# Minibinder substitutions against GABARAP-like 2

A tryptophan on one of the target's helices stood out in the binding site, where side chains from two helices of the starting minibinder converged on it. The target was gamma-aminobutyric acid receptor-associated protein-like 2 (GABARAP-like 2), isoform X1, from Centruroides, possibly a single domain of it. All structures and binding effects here were computed, and none is an experimental result.

Target sequence: MRQFYSIFQAGIHVLMWPKRDKSFLPNKYESKAFPAEWTIDQRKQESSNVRNRYPDRIPVIVEKAPHSSIPTIDKQKFLVPSEISMAQFMWIIRKRIQLSQEKAIFLFVGRVLPQSSSSMGEIYNAHKDEDGFLYVVYSGENTFGL

Starting 88-residue binder: QNAALPEELASLIEFLLDLIDDEDSDSDSDDDDDDDDDDDDDDDWFDIMFDLIDLAQQILENGENVSEEDYRILIQLLRYFARDRRRQ

Binder helices 3 and 4 enclosed this residue, target Trp91. Nearby, binder Trp45 occupied a hydrophobic pocket lined by target Val50, Pro59, Leu79 and Phe133, while binder Phe46 and Ile48 formed backbone hydrogen bonds with the target's Lys77–Leu79 strand. Each mutant was made from the best design so far and compared with it.

## Asp30→Ala

Asp30→Ala was predicted to leave binding essentially unchanged and was not kept. Neither residue at this binder loop position made steady contact with the target.

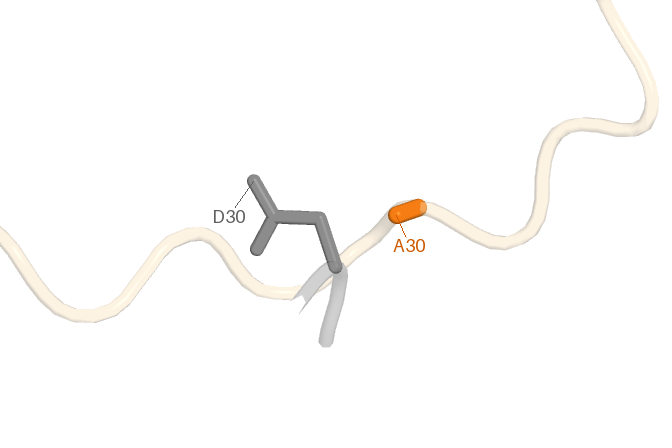
Asp30→Ala, with the old side chain gray and the new one orange; target residues, blue in the close-ups, are too distant to appear here. In every panel, a dashed line is a polar contact in that particular model; the description keeps to bonds found in a majority of the models.

## Asp70→Tyr

Asp70→Tyr was predicted to impair binding severely and was discarded. From helix 4, the aspartate had packed against and hydrogen-bonded to target Trp91 while forming a salt bridge with target Lys95. The mutant could not be placed reliably, plausibly because a bulky, neutral ring could not reproduce those interactions.

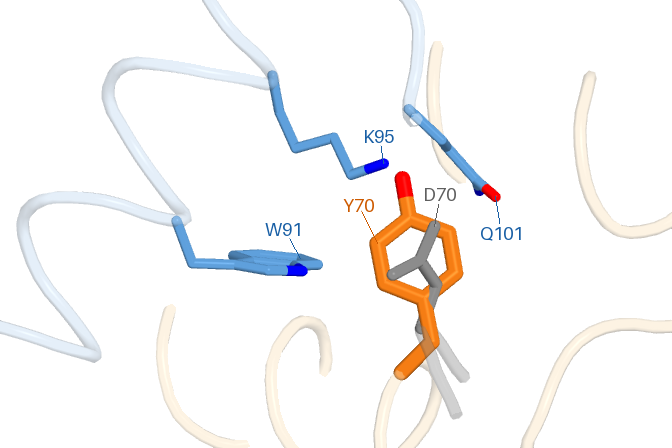
Asp70→Tyr laid onto the earlier pose, beside target Trp91, Lys95 and Gln101.

## Asp33→Gly

Asp33→Gly was expected neither to help nor to hurt. This loop position had no lasting target contact before or after, and the starting design was retained.

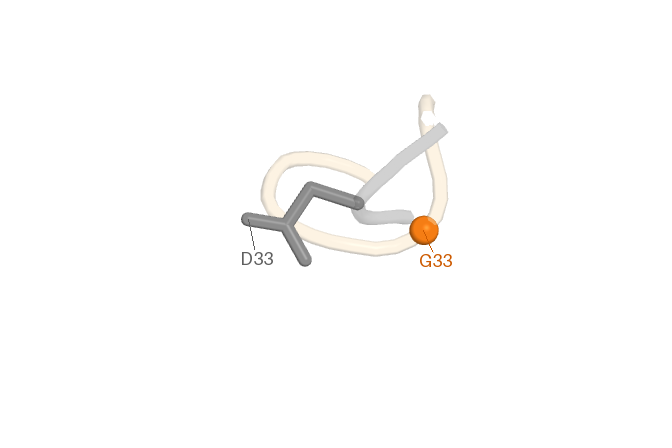
Asp33→Gly, with no target residue near enough to draw.

## Phe46→Tyr, Ile48→Gln, Leu74→Gln, Phe81→His

Combining Phe46→Tyr, Ile48→Gln, Leu74→Gln and Phe81→His was expected to hurt badly, and the mutant was dropped. Binder Phe46 and Ile48 had packed on target Phe78, Leu74 on target Trp91, and Phe81 on target Pro81. Making all of them more polar may have disrupted this hydrophobic face, although no dependable complex emerged to show how.

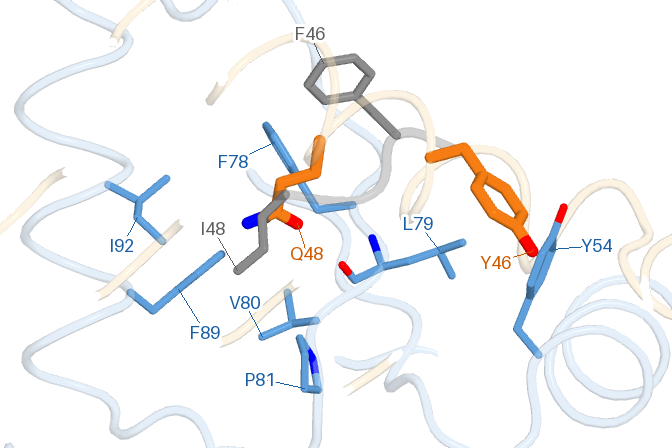
Ile48→Gln and Phe46→Tyr laid onto the earlier pose, near target Phe78, Val80 and Ile92.

## Asp41→Gln, Asp42→Glu, Asp44→Ala, Ile59→Phe

The helix 3 substitutions Asp41→Gln, Asp42→Glu, Asp44→Ala and Ile59→Phe were predicted to improve binding, and all were carried forward. Phe59 packed on target Trp91, which the isoleucine had not steadily reached, and binder Asp43 gained a backbone hydrogen bond to target Lys77. Position 41 stayed clear of the target, while 42 and 44 still only grazed that lysine. The added aromatic contact was a plausible contributor, but it was not tested alone.

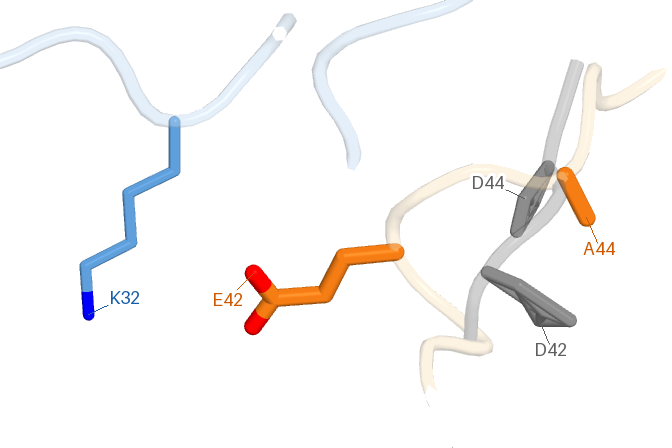
Asp42→Glu and Asp44→Ala near target Lys32, with the old binder laid onto the new pose.

## Asp43→Tyr, Asp51→Lys, Asp70→Asn, Gln76→Met

Asp43→Tyr, Asp51→Lys, Asp70→Asn and Gln76→Met together were predicted to impair binding greatly and were rejected. No credible binding mode was found. Binder Asp51 and Asp70 had formed salt bridges with target Arg96 and Lys95, so reversing one charge and removing the other probably suited this basic patch poorly. Binder Asp43 had bonded to target Lys77, whereas Gln76 had only brushed target Gln88.

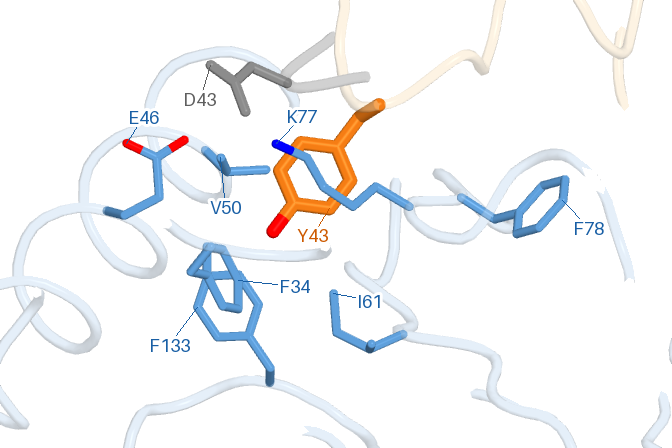
Asp43→Tyr laid onto the earlier pose, near target Glu46, Val50, Lys77 and Phe133.

## Ala44→Leu, Phe46→Tyr, Leu52→Phe, Phe59→Asp

A mutant carrying Ala44→Leu, Phe46→Tyr, Leu52→Phe and Phe59→Asp was expected to hurt binding and was set aside. Within helix 3, Leu44 remained peripheral, Tyr46 kept the strand pairing and added target Lys75, and Phe52 still met target Ile92. Asp59 traded packing on target Trp91 for a salt bridge with target Lys95, perhaps a poor exchange. Binder Tyr80 also lost a hydrogen bond to target Glu83, and binder Phe81 left target Pro81.

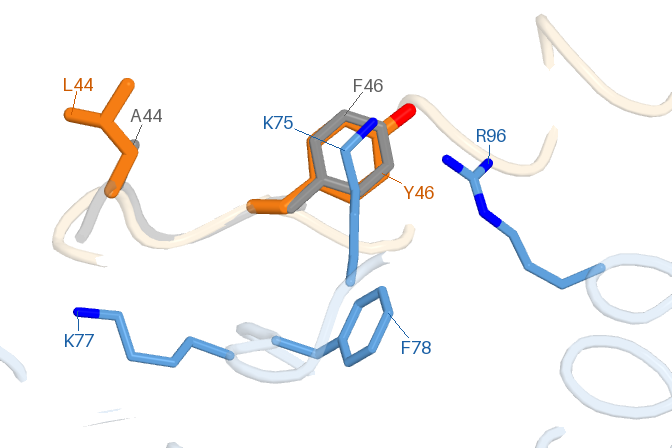
Phe46→Tyr and Ala44→Leu beside target Lys75, Lys77, Phe78 and Arg96.

## Trp45→Leu, Asp47→Glu, Asp84→Tyr, Gln88→Asn

Binding was predicted to be much impaired by Trp45→Leu, Asp47→Glu, Asp84→Tyr and Gln88→Asn, which were not kept. Leu45 scarcely reached the pocket that tryptophan had filled, and several backbone bonds to the target strand disappeared. Both salt bridges to target Arg57 were lost, as Glu47 turned to target Lys75 and Tyr84 offered only packing. At the binder's end, Asn88 lacked the glutamine's hydrogen bond to target Asp56. Any of these losses could have contributed.

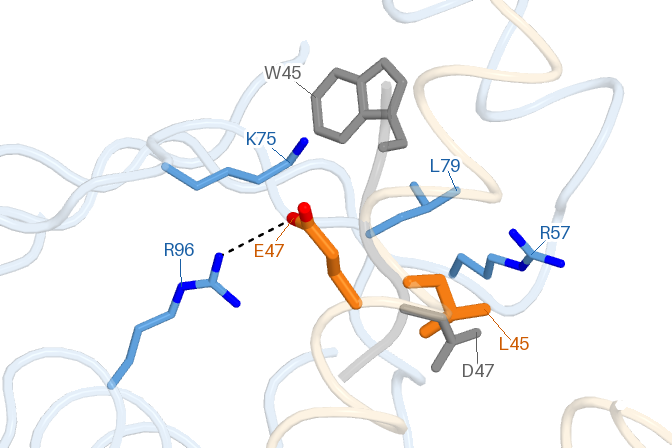
Trp45→Leu and Asp47→Glu near target Arg57, Lys75 and Leu79, with the old binder laid onto the new pose.

## Leu55→Ile

Leu55→Ile had no clear predicted effect on binding and was not adopted. Both isomers packed from helix 3 against target Trp91 and Lys95, suggesting tolerance of either shape, although binder Tyr80 lost its hydrogen bond to target Glu83.

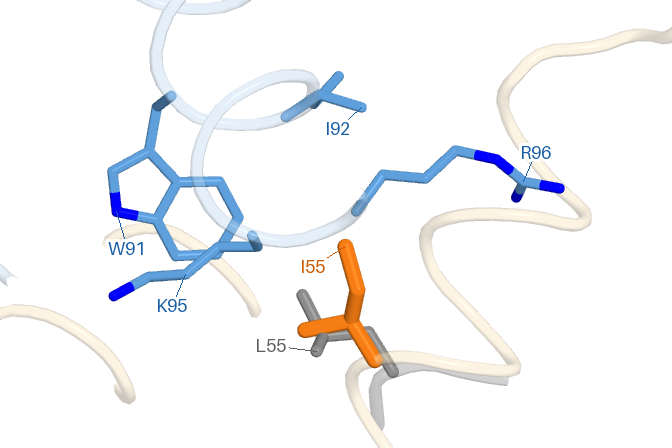
Leu55→Ile beside target Trp91, Ile92, Lys95 and Arg96.

## Trp45→Phe, Ile48→Met, Leu55→Met, Phe81→Gln

Trp45→Phe, Ile48→Met, Leu55→Met and Phe81→Gln were expected to hurt substantially, and none was retained. Phe45 stayed in the pocket but lacked the indole nitrogen for hydrogen bonding to target Glu46. Met48 lost the backbone bond to target Leu79, while Met55 preserved the leucine's contacts. Gln81 and binder Tyr80 no longer packed on target Pro81, and binder Arg85 approached the like-charged target Arg57. These defects may have been cumulative.

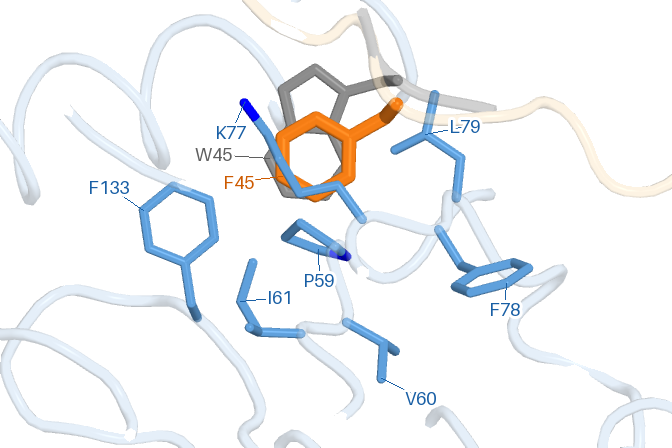
Trp45→Phe among target Pro59, Ile61, Leu79 and Phe133.

## Ile48→Trp, Leu52→Val, Leu55→Tyr, Leu77→Thr

The set Ile48→Trp, Leu52→Val, Leu55→Tyr and Leu77→Thr was predicted to impair binding sharply and was abandoned. The original aliphatic side chains had covered target Trp91 and Ile92 from both helices. Enlarging some and shortening others may have spoiled the fit, but the mutant's placement was too uncertain to tell.

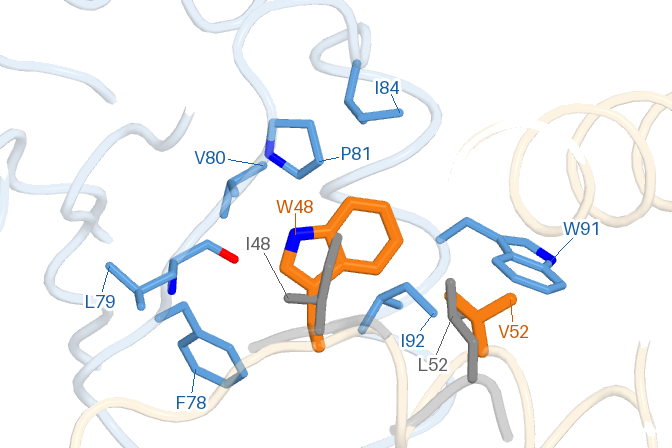
Ile48→Trp and Leu52→Val near target Phe78, Val80, Trp91 and Ile92.

## Glu42→Arg, Ile48→His, Asp70→Arg, Ile73→Val

Glu42→Arg, Ile48→His, Asp70→Arg and Ile73→Val were jointly expected to hurt severely and were discarded. No trustworthy complex resulted. The arginines replaced acids near target Lys77 and Lys95, possibly causing repulsion. His48 brought polarity to a hydrophobic contact, and Val73 shortened a side chain that had rested on target Trp91.

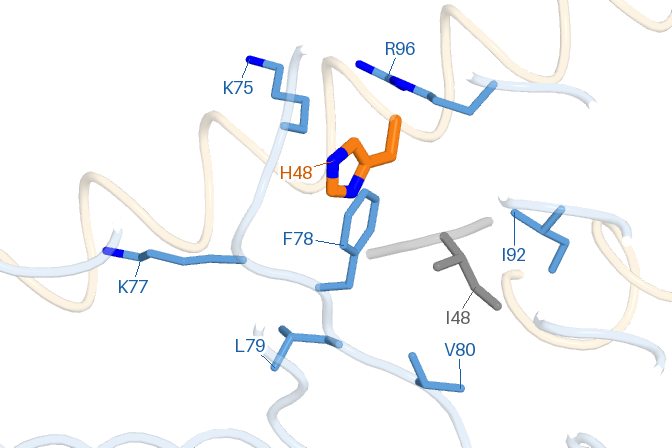
Ile48→His laid onto the earlier pose, near target Phe78, Val80 and Ile92.

## Ile48→Leu

Ile48→Leu was predicted to improve binding, making this mutant the best design so far. Leu48 itself kept only the contact with target Ile92 and lost the backbone bond to target Leu79, but the pose shifted. Binder Trp45 withdrew from target Val50 and Pro59, binder Gln41 moved into that pocket, and binder Glu42 gained a salt bridge with target Arg53. Leucine favors helices more than isoleucine does and may have encouraged the rearrangement.

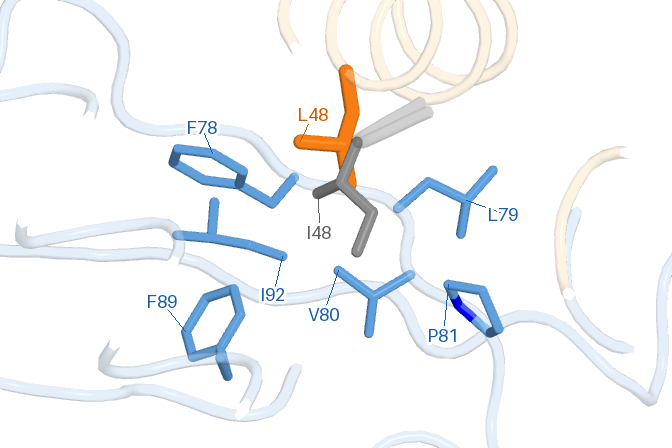
Ile48→Leu beside target Phe78, Val80, Pro81 and Ile92.

## Leu48→Gly, Leu74→Gly, Arg83→Lys, Asp84→Lys

Introducing Leu48→Gly, Leu74→Gly, Arg83→Lys and Asp84→Lys was predicted to impair binding heavily, so the previous design stood. The mutant had no well-defined position on the target. The glycines removed side chains that had packed on target Ile92 and Trp91, and may have destabilized both helices. Lys83 conserved the charge that had paired with target Glu83, but Lys84 reversed the one paired with target Arg57.

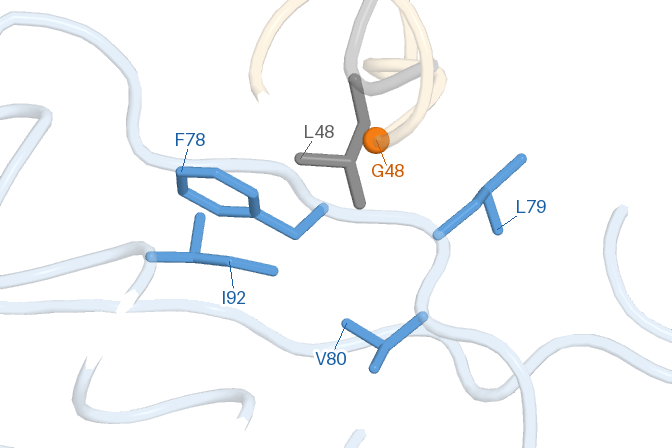
Leu48→Gly near target Phe78, Leu79, Val80 and Ile92.

## Gln41→Leu, Trp45→Tyr, Leu77→Ile, Tyr80→Ile

Gln41→Leu, Trp45→Tyr, Leu77→Ile and Tyr80→Ile were expected to help, and the mutant became the best design so far. Leu41 kept the glutamine's pocket contacts, added target Lys77 and Leu79, and formed a backbone hydrogen bond to target Glu46. Tyr45 lay against target Arg57, Leu79 and Pro81, while Ile77 and Ile80 in helix 4 preserved their predecessors' contacts. Binder Leu52 took over from Leu48 at target Ile92. A nonpolar residue in the pocket was a plausible, though not isolated, source of the gain.

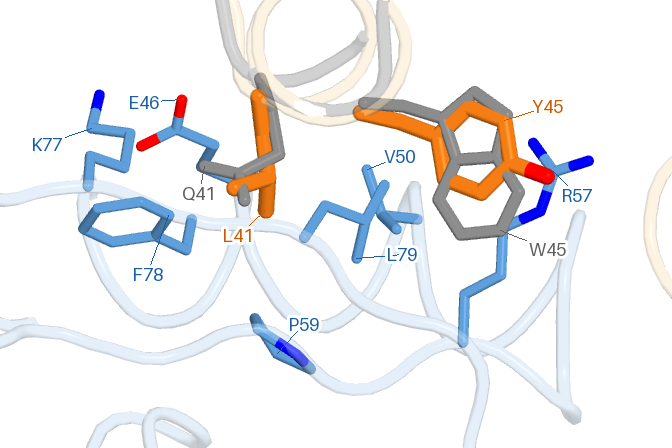
Gln41→Leu and Trp45→Tyr near target Glu46, Val50, Arg57, Pro59 and Leu79.

## Leu48→Tyr

Leu48→Tyr was predicted to impair binding and was rejected. The leucine had by now settled on target Phe78, and tyrosine additionally reached target Val80 and Ile92. However, binder Gln76 lost its hydrogen bond to target Gln88, and binder Ile77 left target Ile84, suggesting that the larger ring disturbed helix 4.

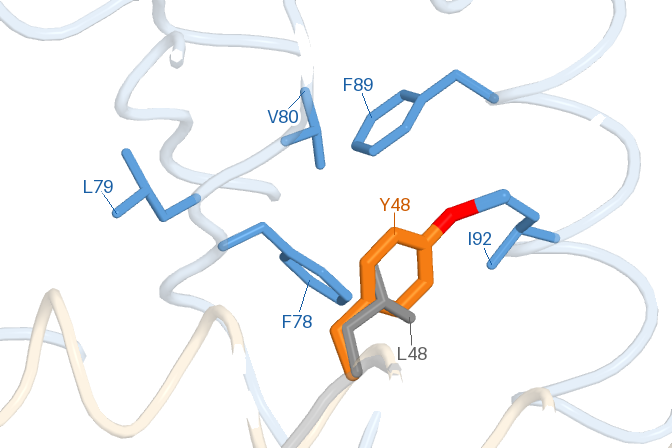
Leu48→Tyr beside target Phe78, Val80, Phe89 and Ile92.

## Leu41→Tyr, Asp70→Glu, Leu74→Glu, Ile80→Ala

Together, Leu41→Tyr, Asp70→Glu, Leu74→Glu and Ile80→Ala were expected to hurt greatly and were not kept. Tyr41 lost target Pro59, Ala80 lost target Ile84, and the hydrogen bond to target Trp91 passed from position 70 to Glu74. The pose shifted, moving binder Glu42 from target Tyr54 to the strand. Although both new glutamates paired with target Lys95, this apparently did not offset the altered packing.

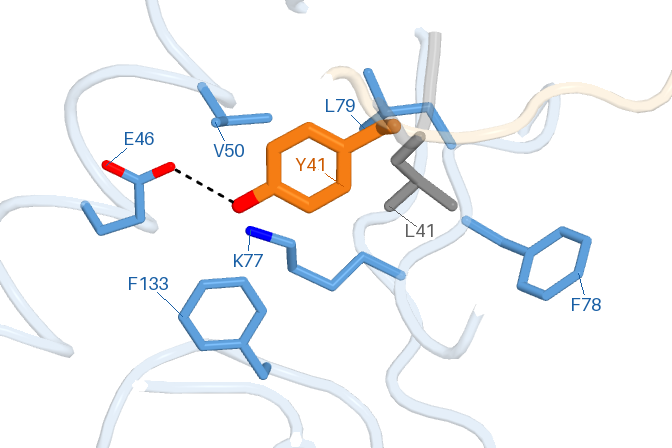
Leu41→Tyr near target Glu46, Val50, Leu79 and Phe133, with the old binder laid onto the new pose.

## Glu42→Met

Glu42→Met was predicted to leave binding about the same and was not adopted. Methionine still packed from helix 3 on target Tyr54, but gave up the hydrogen bond to it and the salt bridge with target Arg53. Those polar interactions therefore appeared dispensable.

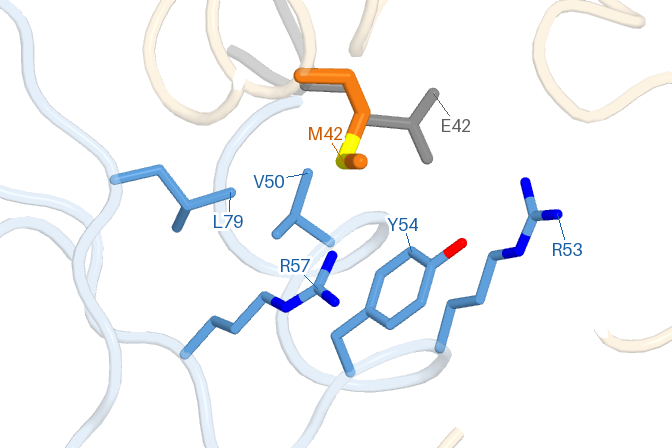
Glu42→Met beside target Arg53, Tyr54 and Arg57.

## Final design and site preferences

The best design overall carried Asp41→Leu, Asp42→Glu, Asp44→Ala, Trp45→Tyr, Ile48→Leu, Ile59→Phe, Leu77→Ile and Tyr80→Ile. It was predicted to bind far better than the starting design, with a confidently modelled interface.

Final binder: QNAALPEELASLIEFLLDLIDDEDSDSDSDDDDDDDDDDDLEDAYFDLMFDLIDLAQQFLENGENVSEEDYRILIQILRIFARDRRRQ

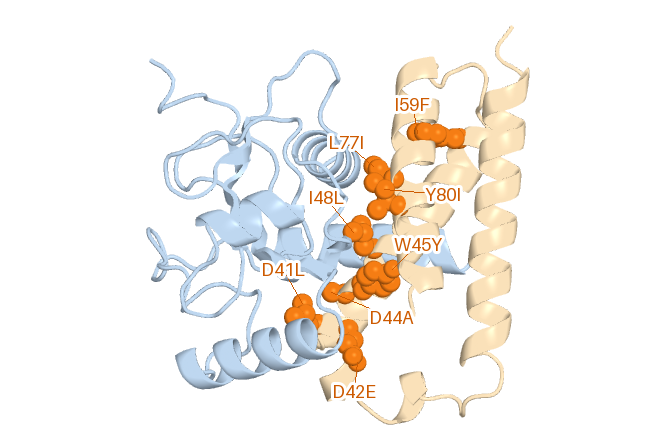
The final complex, with the target pale blue, the binder pale orange and side chains that differ from the start as orange spheres.

The predictions favored hydrophobic coverage of target Trp91 and Ile92, supplied by binder Leu52, Leu55, Phe59, Ile73, Leu74 and Ile77. They also favored a filled pocket at target Val50, Pro59, Leu79 and Phe133, ultimately occupied by binder Leu41 with Tyr45 alongside. Binder Ile80 and Phe81 covered target Pro81. At binder position 48, near target Phe78, leucine was preferred to isoleucine and tyrosine.

Around this core, the favored design placed binder Asp47, Asp51, Asp70 and Asp84 against target Lys75, Arg96, Lys95 and Arg57, respectively, and binder Arg83 and Arg87 against target Glu83 and Asp56. Binder positions 30, 33, 42 and 55 tolerated the single substitutions tested. The predictions argued against tyrosine at binder positions 48 and 70 and, on the weaker evidence of combined mutants, against polar or glycine residues in the hydrophobic core and positive charges facing the target's lysines and arginines.